Engineer: The target is a Sphingobacterium protein containing a DNA-directed RNA polymerase subunit alpha C-terminal domain. Its sequence here is: MKELEIDVFISGKKTRFDLGTMDIDSLYRLSMKLRQLLRDNEFILSHIRDADLWELKGELGSRTINILYKNGISTVAGLLATSYNDIEMMEGMGRKSLGEIRILLTEIGKMEAGR

The starting design is a 67-residue minibinder: QSDDEKFLNKIAVLLFYVKKARRTGSPEDKQKAKDRLKKLQAEAERTGRTEVLNKMLRAAGVPPRND

Backbone model:
Amino acid sequence: MKELEIDVFISGKKTRFDLGTMDIDSLYRLSMKLRQLLRDNEFILSHIRDADLWELKGELGSRTINILYKNGISTVAGLLATSYNDIEMMEGMGRKSLGEIRILLTEIGKMEAGR
Amino acid sequence: QSDDEKFLNKIAVLLFYVKKARRTGSPEDKQKAKDRLKKLQAEAERTGRTEVLNKMLRAAGVPPRND
């Protein structure tokens, strides 16, 4: 058993890190960064899905949100659960609105990947 | 969904904007994060949730507001 390995919970899963080659200041900064990253992303991802799409008006224009609402999609979770083909076929869903949705989903995906 | 849960969702959206701004560094993204923070601070004051907001911002590494 390596004495310098630590277990960190990420999204309910235990993740082990090998810290045996780092100096003390680097270990402290990494530990603080990891705690901050895990808390931020886990909190964001778990709560942003329940957010009303109007909370994301800065990323989605009002027209885009209204189209999604007309199609029964009022939350980020609803948007994530809807196939791109279904979104693309919604009445009034043009290239600008699709672009806004694609950018938003890309940003959320980056957070899922730990960015 | 309770009012407390809705407020937590708004904090999550704020932190989403903050992380995007930190990653991209763009003035537009920074302004979006600032605008969102300003709105949420005002709501927190109106609803008595300033301590919850400040505690979550501190835990997320967002500097506390002056004054």

How does it sit on the target?

Analyst: Mainly through its first helix. Binder residues L8, I11, A12 and L15 cover the target's F43, I44 and H47, while binder F16 lies among target residues including I48, L104 and M111. The binder's K20, R23, K32 and R36 form salt bridges with target glutamates, and M56 in its third helix touches target F43. All the structures and binding effects we discuss come from prediction, not measurement.

Engineer: Is the binder predicted to bind the target better with M56K?

Analyst: Yes, far better. Lysine rests against target F43 just as methionine does, and binder Y17 loses a hydrogen bond to the backbone of target E59. These contacts don't explain so large a gain. This mutant becomes the current lead.

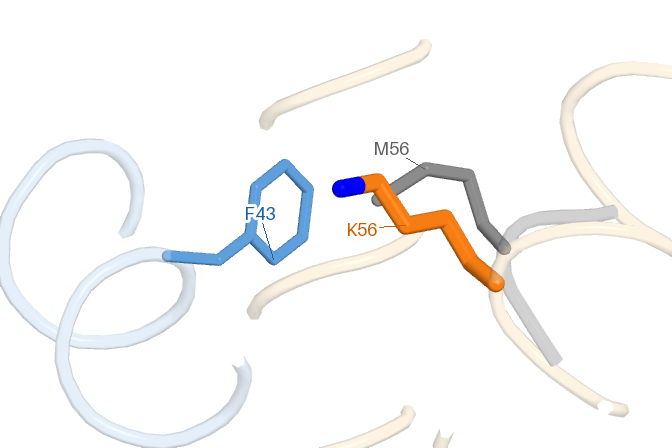
M56K beside target F43, with the old side chain gray, the new one orange and target residues blue. Throughout, dashed lines are the polar contacts of just the one model drawn; the description keeps to bonds found in a majority of the models.

Engineer: Is K56F predicted to be better, worse or the same as the current lead?

Analyst: Worse. Phenylalanine keeps the contact with target F43 and also reaches I6 and L34. The pose shifts, bringing binder L15 and K19 to target L38. The ring may make its extra contacts at the cost of a less suitable overall fit. Lysine stays.

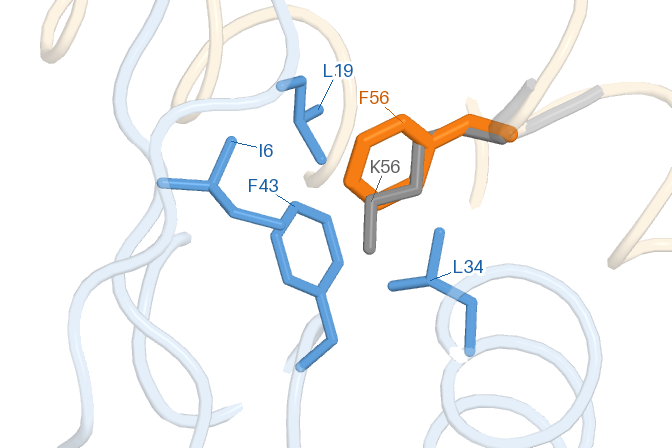
K56F with target I6, L34 and F43, the old binder overlaid on the new pose.

Engineer: Would V13H leave the binder binding any differently?

Analyst: Yes, far more weakly, by prediction. This first-helix valine sits against target E55 and L56. Histidine hydrogen-bonds to E55 and touches target I48, but leaves L56. Binder N9 also loses target D50 and A51, and binder K10 loses E55, suggesting that the larger ring unseats its neighbours.

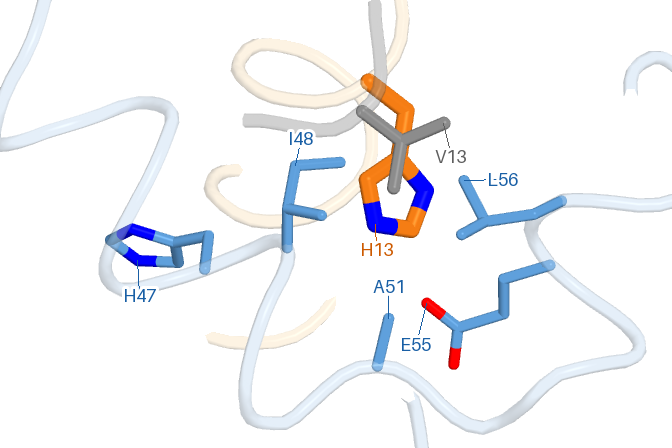
V13H among target I48, A51, E55 and L56.

Engineer: If we swap in A12Y, does the binder hold on any differently?

Analyst: Yes, its predicted hold is much weaker. Alanine's methyl group, on the first helix, tucks against target F43, I44 and H47. With tyrosine, the binder cannot be placed reliably, so there are no new contacts to interpret. The ring is probably too large for that space.

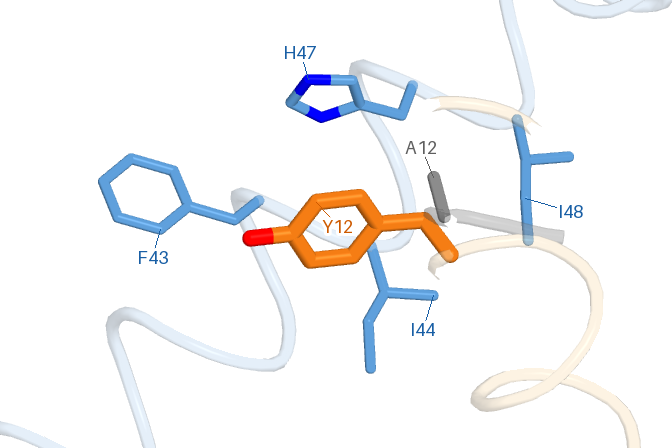
A12Y with target F43, I44, H47 and I48.

Engineer: Rate N9G: helps, hurts or neutral?

Analyst: It hurts predicted binding. The first-helix asparagine hydrogen-bonds to target H47 and lies against D50 and A51. Glycine only grazes H47 and A51, although binder A12 picks up target I48. Lost side-chain packing may be the cost, along with glycine's tendency to loosen a helix.

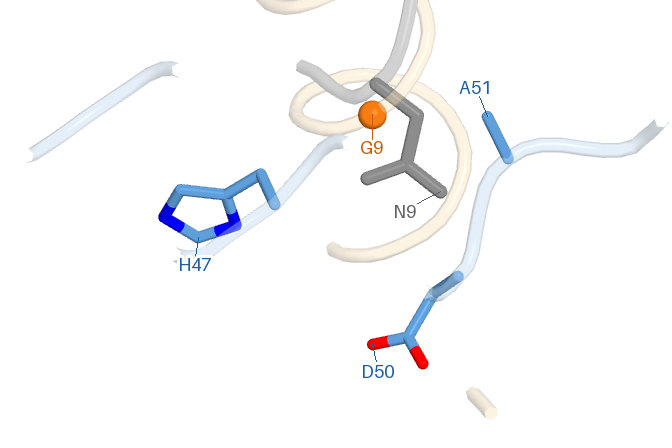
N9G near target H47, D50 and A51.

Engineer: Is A12E expected to enhance or reduce affinity?

Analyst: It is expected to reduce it greatly. Glutamate trades alanine's contacts with target F43 and I44 for S46 and I48, hydrogen-bonding to S46. Binder L8 and I11 both come off target F43, and L8 also leaves target H47. A long, charged side chain here seems to disrupt the surrounding hydrophobic packing.

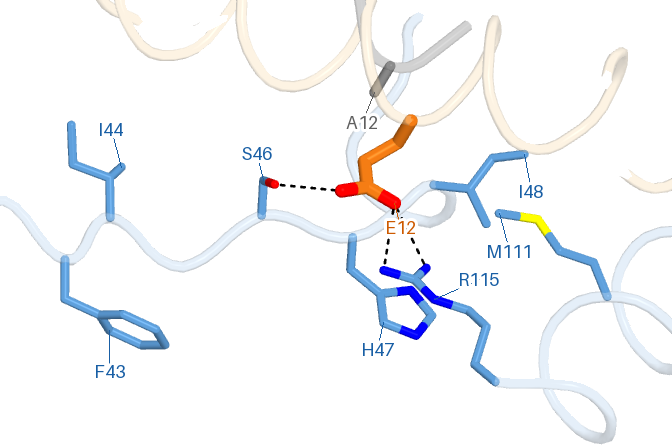
A12E among target F43, I44, S46, H47 and I48.

Engineer: Does the binder bind better with R46E?

Analyst: No, the prediction is about the same. Neither arginine nor glutamate at this second-helix position makes lasting contact with the target, which probably explains why reversing the charge matters so little. The current lead keeps arginine.

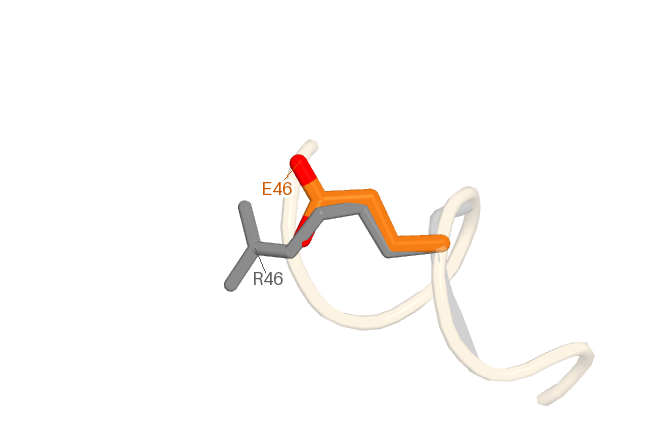
R46E, with no target residue near enough to show.

Engineer: Is the N9I mutant better, worse or the same as the current lead?

Analyst: About the same in predicted binding. Isoleucine gives up the hydrogen bond to target H47 but still lies against D50 and A51, with some contacts rearranged elsewhere. Set beside glycine, this suggests that a side chain covering that patch matters more than the hydrogen bond. Asparagine stays.

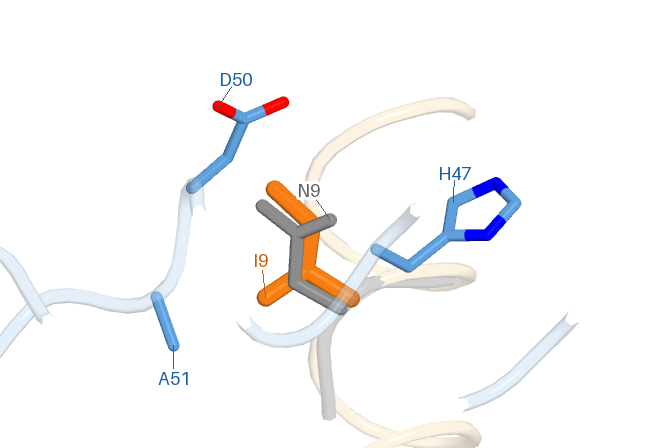
N9I beside target H47, D50 and A51.

Engineer: Would N66D make the binder bind any differently?

Analyst: No, essentially no differently, as modelled. The position lies in a loop near the binder's end, where neither asparagine nor aspartate steadily meets the target. The added charge apparently has little to act on, and the substitution is not kept.

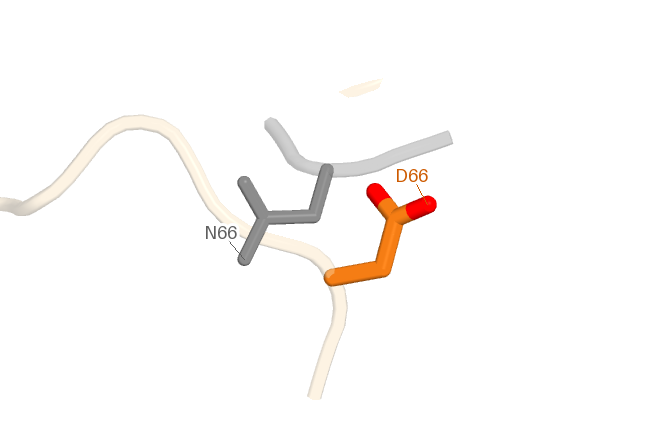
N66D, with the old binder overlaid on the new pose and no target residue near enough to show.

Engineer: With A12Q swapped in, does the binder's hold change?

Analyst: Yes, it is predicted to hold far less well. Glutamine hydrogen-bonds to the backbone of target I44 and touches H47 and I48, but lacks alanine's contact with F43. Among other shifts, binder L8 leaves target H47 and binder L15 leaves target F43. Glutamine is uncharged, so size looks like the problem it shares with glutamate and tyrosine.

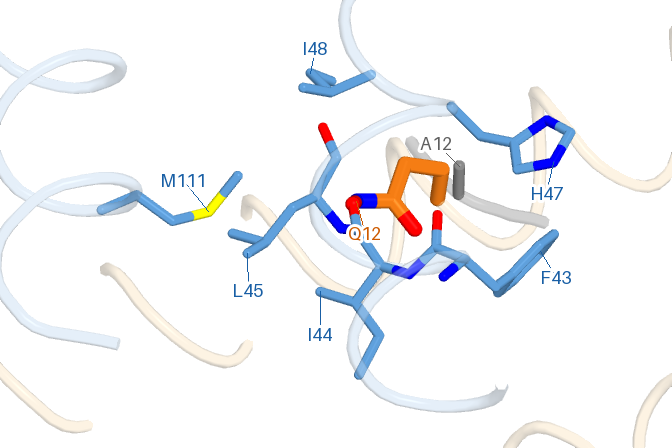
A12Q among target F43, I44, H47 and I48.

Engineer: Does A12I help, hurt or make no difference?

Analyst: It hurts predicted binding badly. Alanine's fit against target F43, I44 and H47 gives way to a complex with no dependable arrangement. Even a hydrophobic replacement fares poorly, which supports the inference that there is little room here. Alanine stays.

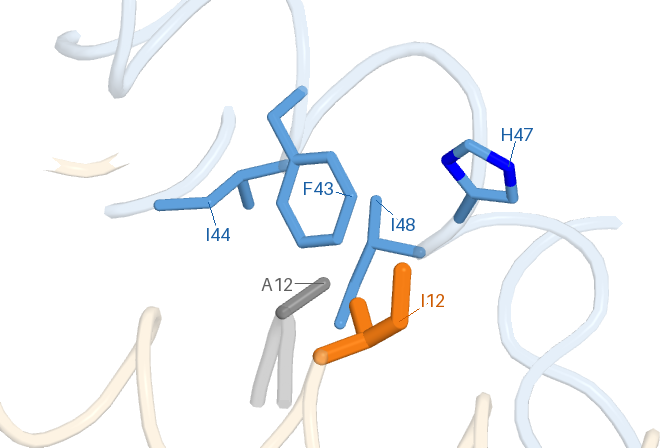
A12I with target F43, I44, H47 and I48.

Engineer: Should we expect Y17L to raise or lower affinity?

Analyst: It is expected to raise it. This first-helix tyrosine hydrogen-bonds to the backbone of target G58 and leans on E59, both in a loop. Leucine keeps only the E59 contact, while binder F16 and R36 lose packing against target L56 and E55, respectively. Those losses don't explain a gain, though leucine's smaller size or its preference for helices may contribute. The current lead now carries M56K and Y17L.

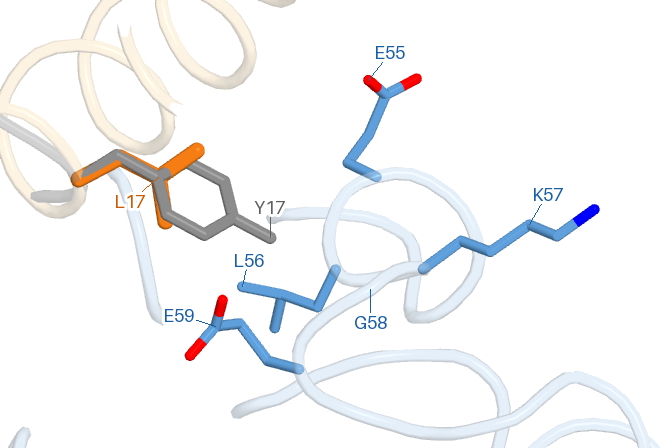
Y17L alongside target E55, L56, K57, G58 and E59.

Engineer: Does L8F make it bind the target better?

Analyst: No, computed binding is about the same. Leucine and phenylalanine both lie against target F43 and H47 from this spot early in the first helix. The aromatic ring finds no new partner, so leucine seems sufficient, and it stays.

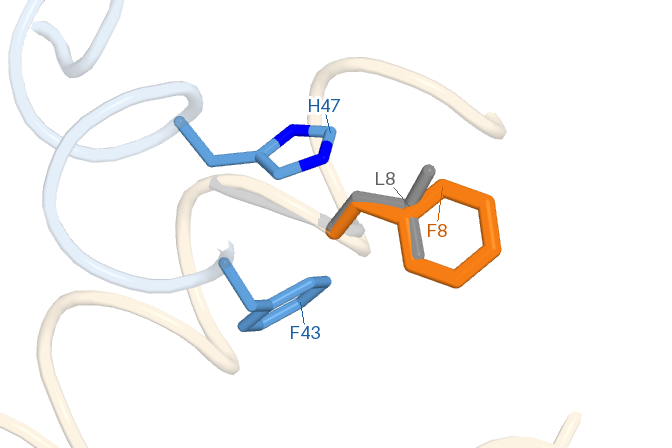
L8F beside target F43 and H47.

Engineer: How does K10H compare with the current lead: better, worse or the same?

Analyst: Much the same, by prediction. The first-helix lysine rests on target E55. Histidine keeps that contact and adds a hydrogen bond, while binder R23 gains contact with target K110. Polar groups also bond to water, which may leave little net benefit. Lysine is retained.

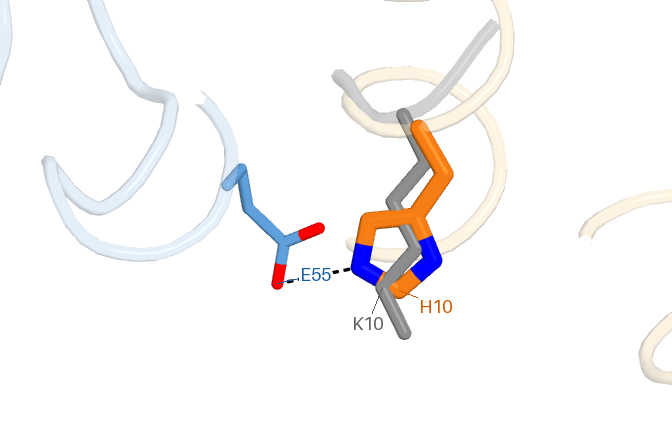
K10H next to target E55.

Engineer: Would the I11D mutant bind any differently from the current lead?

Analyst: Yes, it is predicted to bind far more weakly. The first-helix isoleucine presses against target F43, and with aspartate no reliable binding arrangement emerges. A short, charged side chain is probably a poor partner for that nonpolar ring, since burying its charge means shedding water.

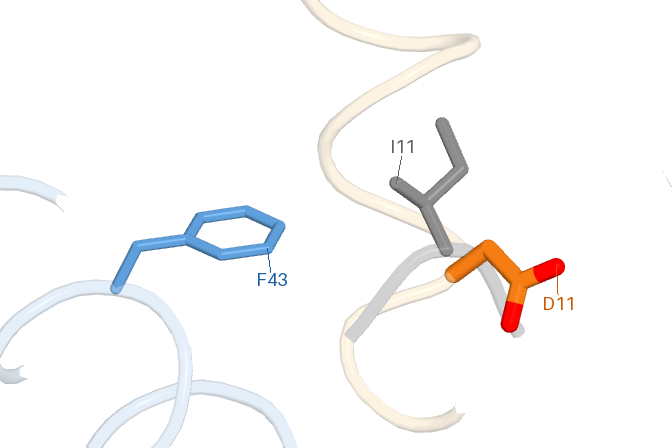
I11D next to target F43.

Engineer: If we swap in K19F, does the binder hold the target any differently?

Analyst: Yes, it holds on better in the prediction. Lysine, farther along the first helix, hydrogen-bonds to target N41 and touches I44 and M111. Phenylalanine keeps I44 and trades the others for target L37 and D40, while binder A12 gains target I48. The ring plausibly extends the hydrophobic interface toward L37. K19F joins M56K and Y17L in the current lead.

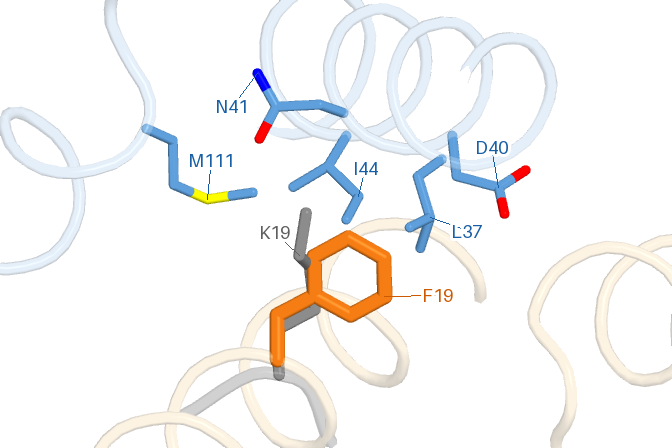
K19F among target L37, D40, N41, I44 and M111.

Engineer: How would you rate Q1M: helpful, harmful or neutral?

Analyst: Neutral for predicted binding. Glutamine at the binder's tip just brushes target D50. Methionine settles against it more fully, while binder A12 loses target I48. A contact from a potentially mobile chain end may be worth little. Glutamine stays.

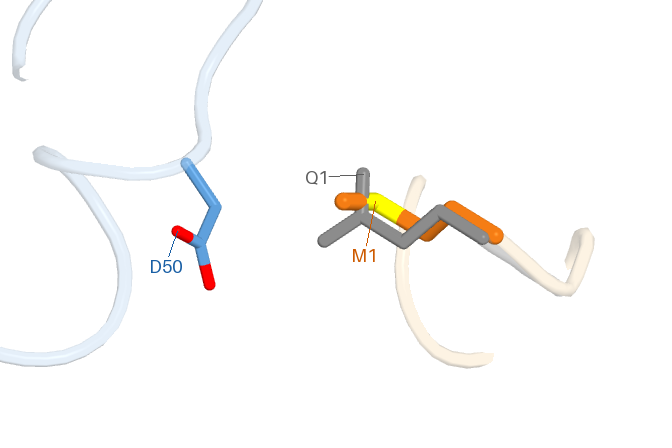
Q1M near target D50.

Engineer: Is K32E expected to be affinity-enhancing or affinity-reducing?

Analyst: It is expected to be neither. The second-helix lysine hydrogen-bonds to the backbone of target G58 and forms a salt bridge with E59. Glutamate loses both and only skims target K57 and G58, and binder A12 loses target I48. The contacts alone would suggest a penalty, so these may contribute little overall. Lysine stays.

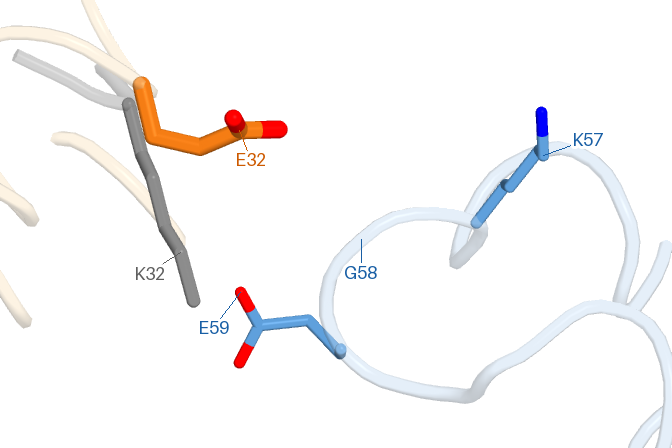
K32E near target K57, G58 and E59.

Engineer: Which design ranks best overall?

Analyst: The one carrying Y17L, K19F and M56K. It is predicted to bind far better than the start, and its interface is modelled with confidence. Its sequence is: QSDDEKFLNKIAVLLFLVFKARRTGSPEDKQKAKDRLKKLQAEAERTGRTEVLNKKLRAAGVPPRND

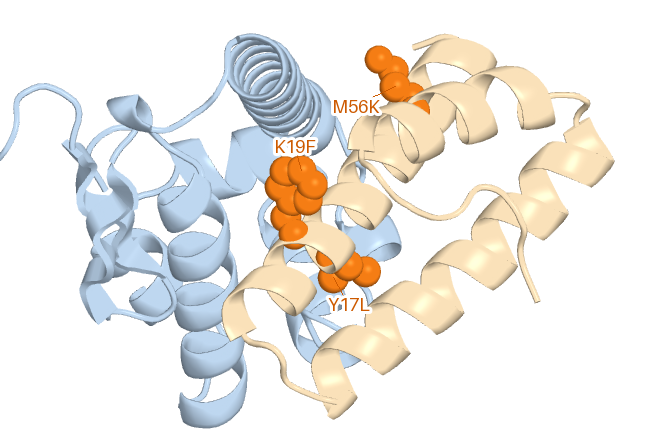
The whole final complex, with the target pale blue, the binder pale orange and side chains that differ from the start as orange spheres.

Engineer: What does this target want from a binder?

Analyst: The predictions favor a closely fitting, largely hydrophobic first helix against target F43, I44, H47 and I48. On the binder, that means a small alanine at 12, nonpolar isoleucine at 11 and compact valine at 13. Binder L15 and F16 also sit in this interface, though no mutant tests them. Position 8 accepts leucine or phenylalanine, and position 9 does best with a side chain that covers target D50 and A51.

Around that core, they favor leucine at binder position 17 beside target E59, phenylalanine at 19 against target L37 and I44, and lysine at 56 beside target F43, although the reason for that last preference is unclear.

They argue against larger residues at binder position 12, aspartate at 11, histidine at 13, glycine at 9 and phenylalanine at 56. The charge changes at 32, 46 and 66 make little predicted difference, and an added hydrogen bond is not expected to make up for disturbed packing in the core.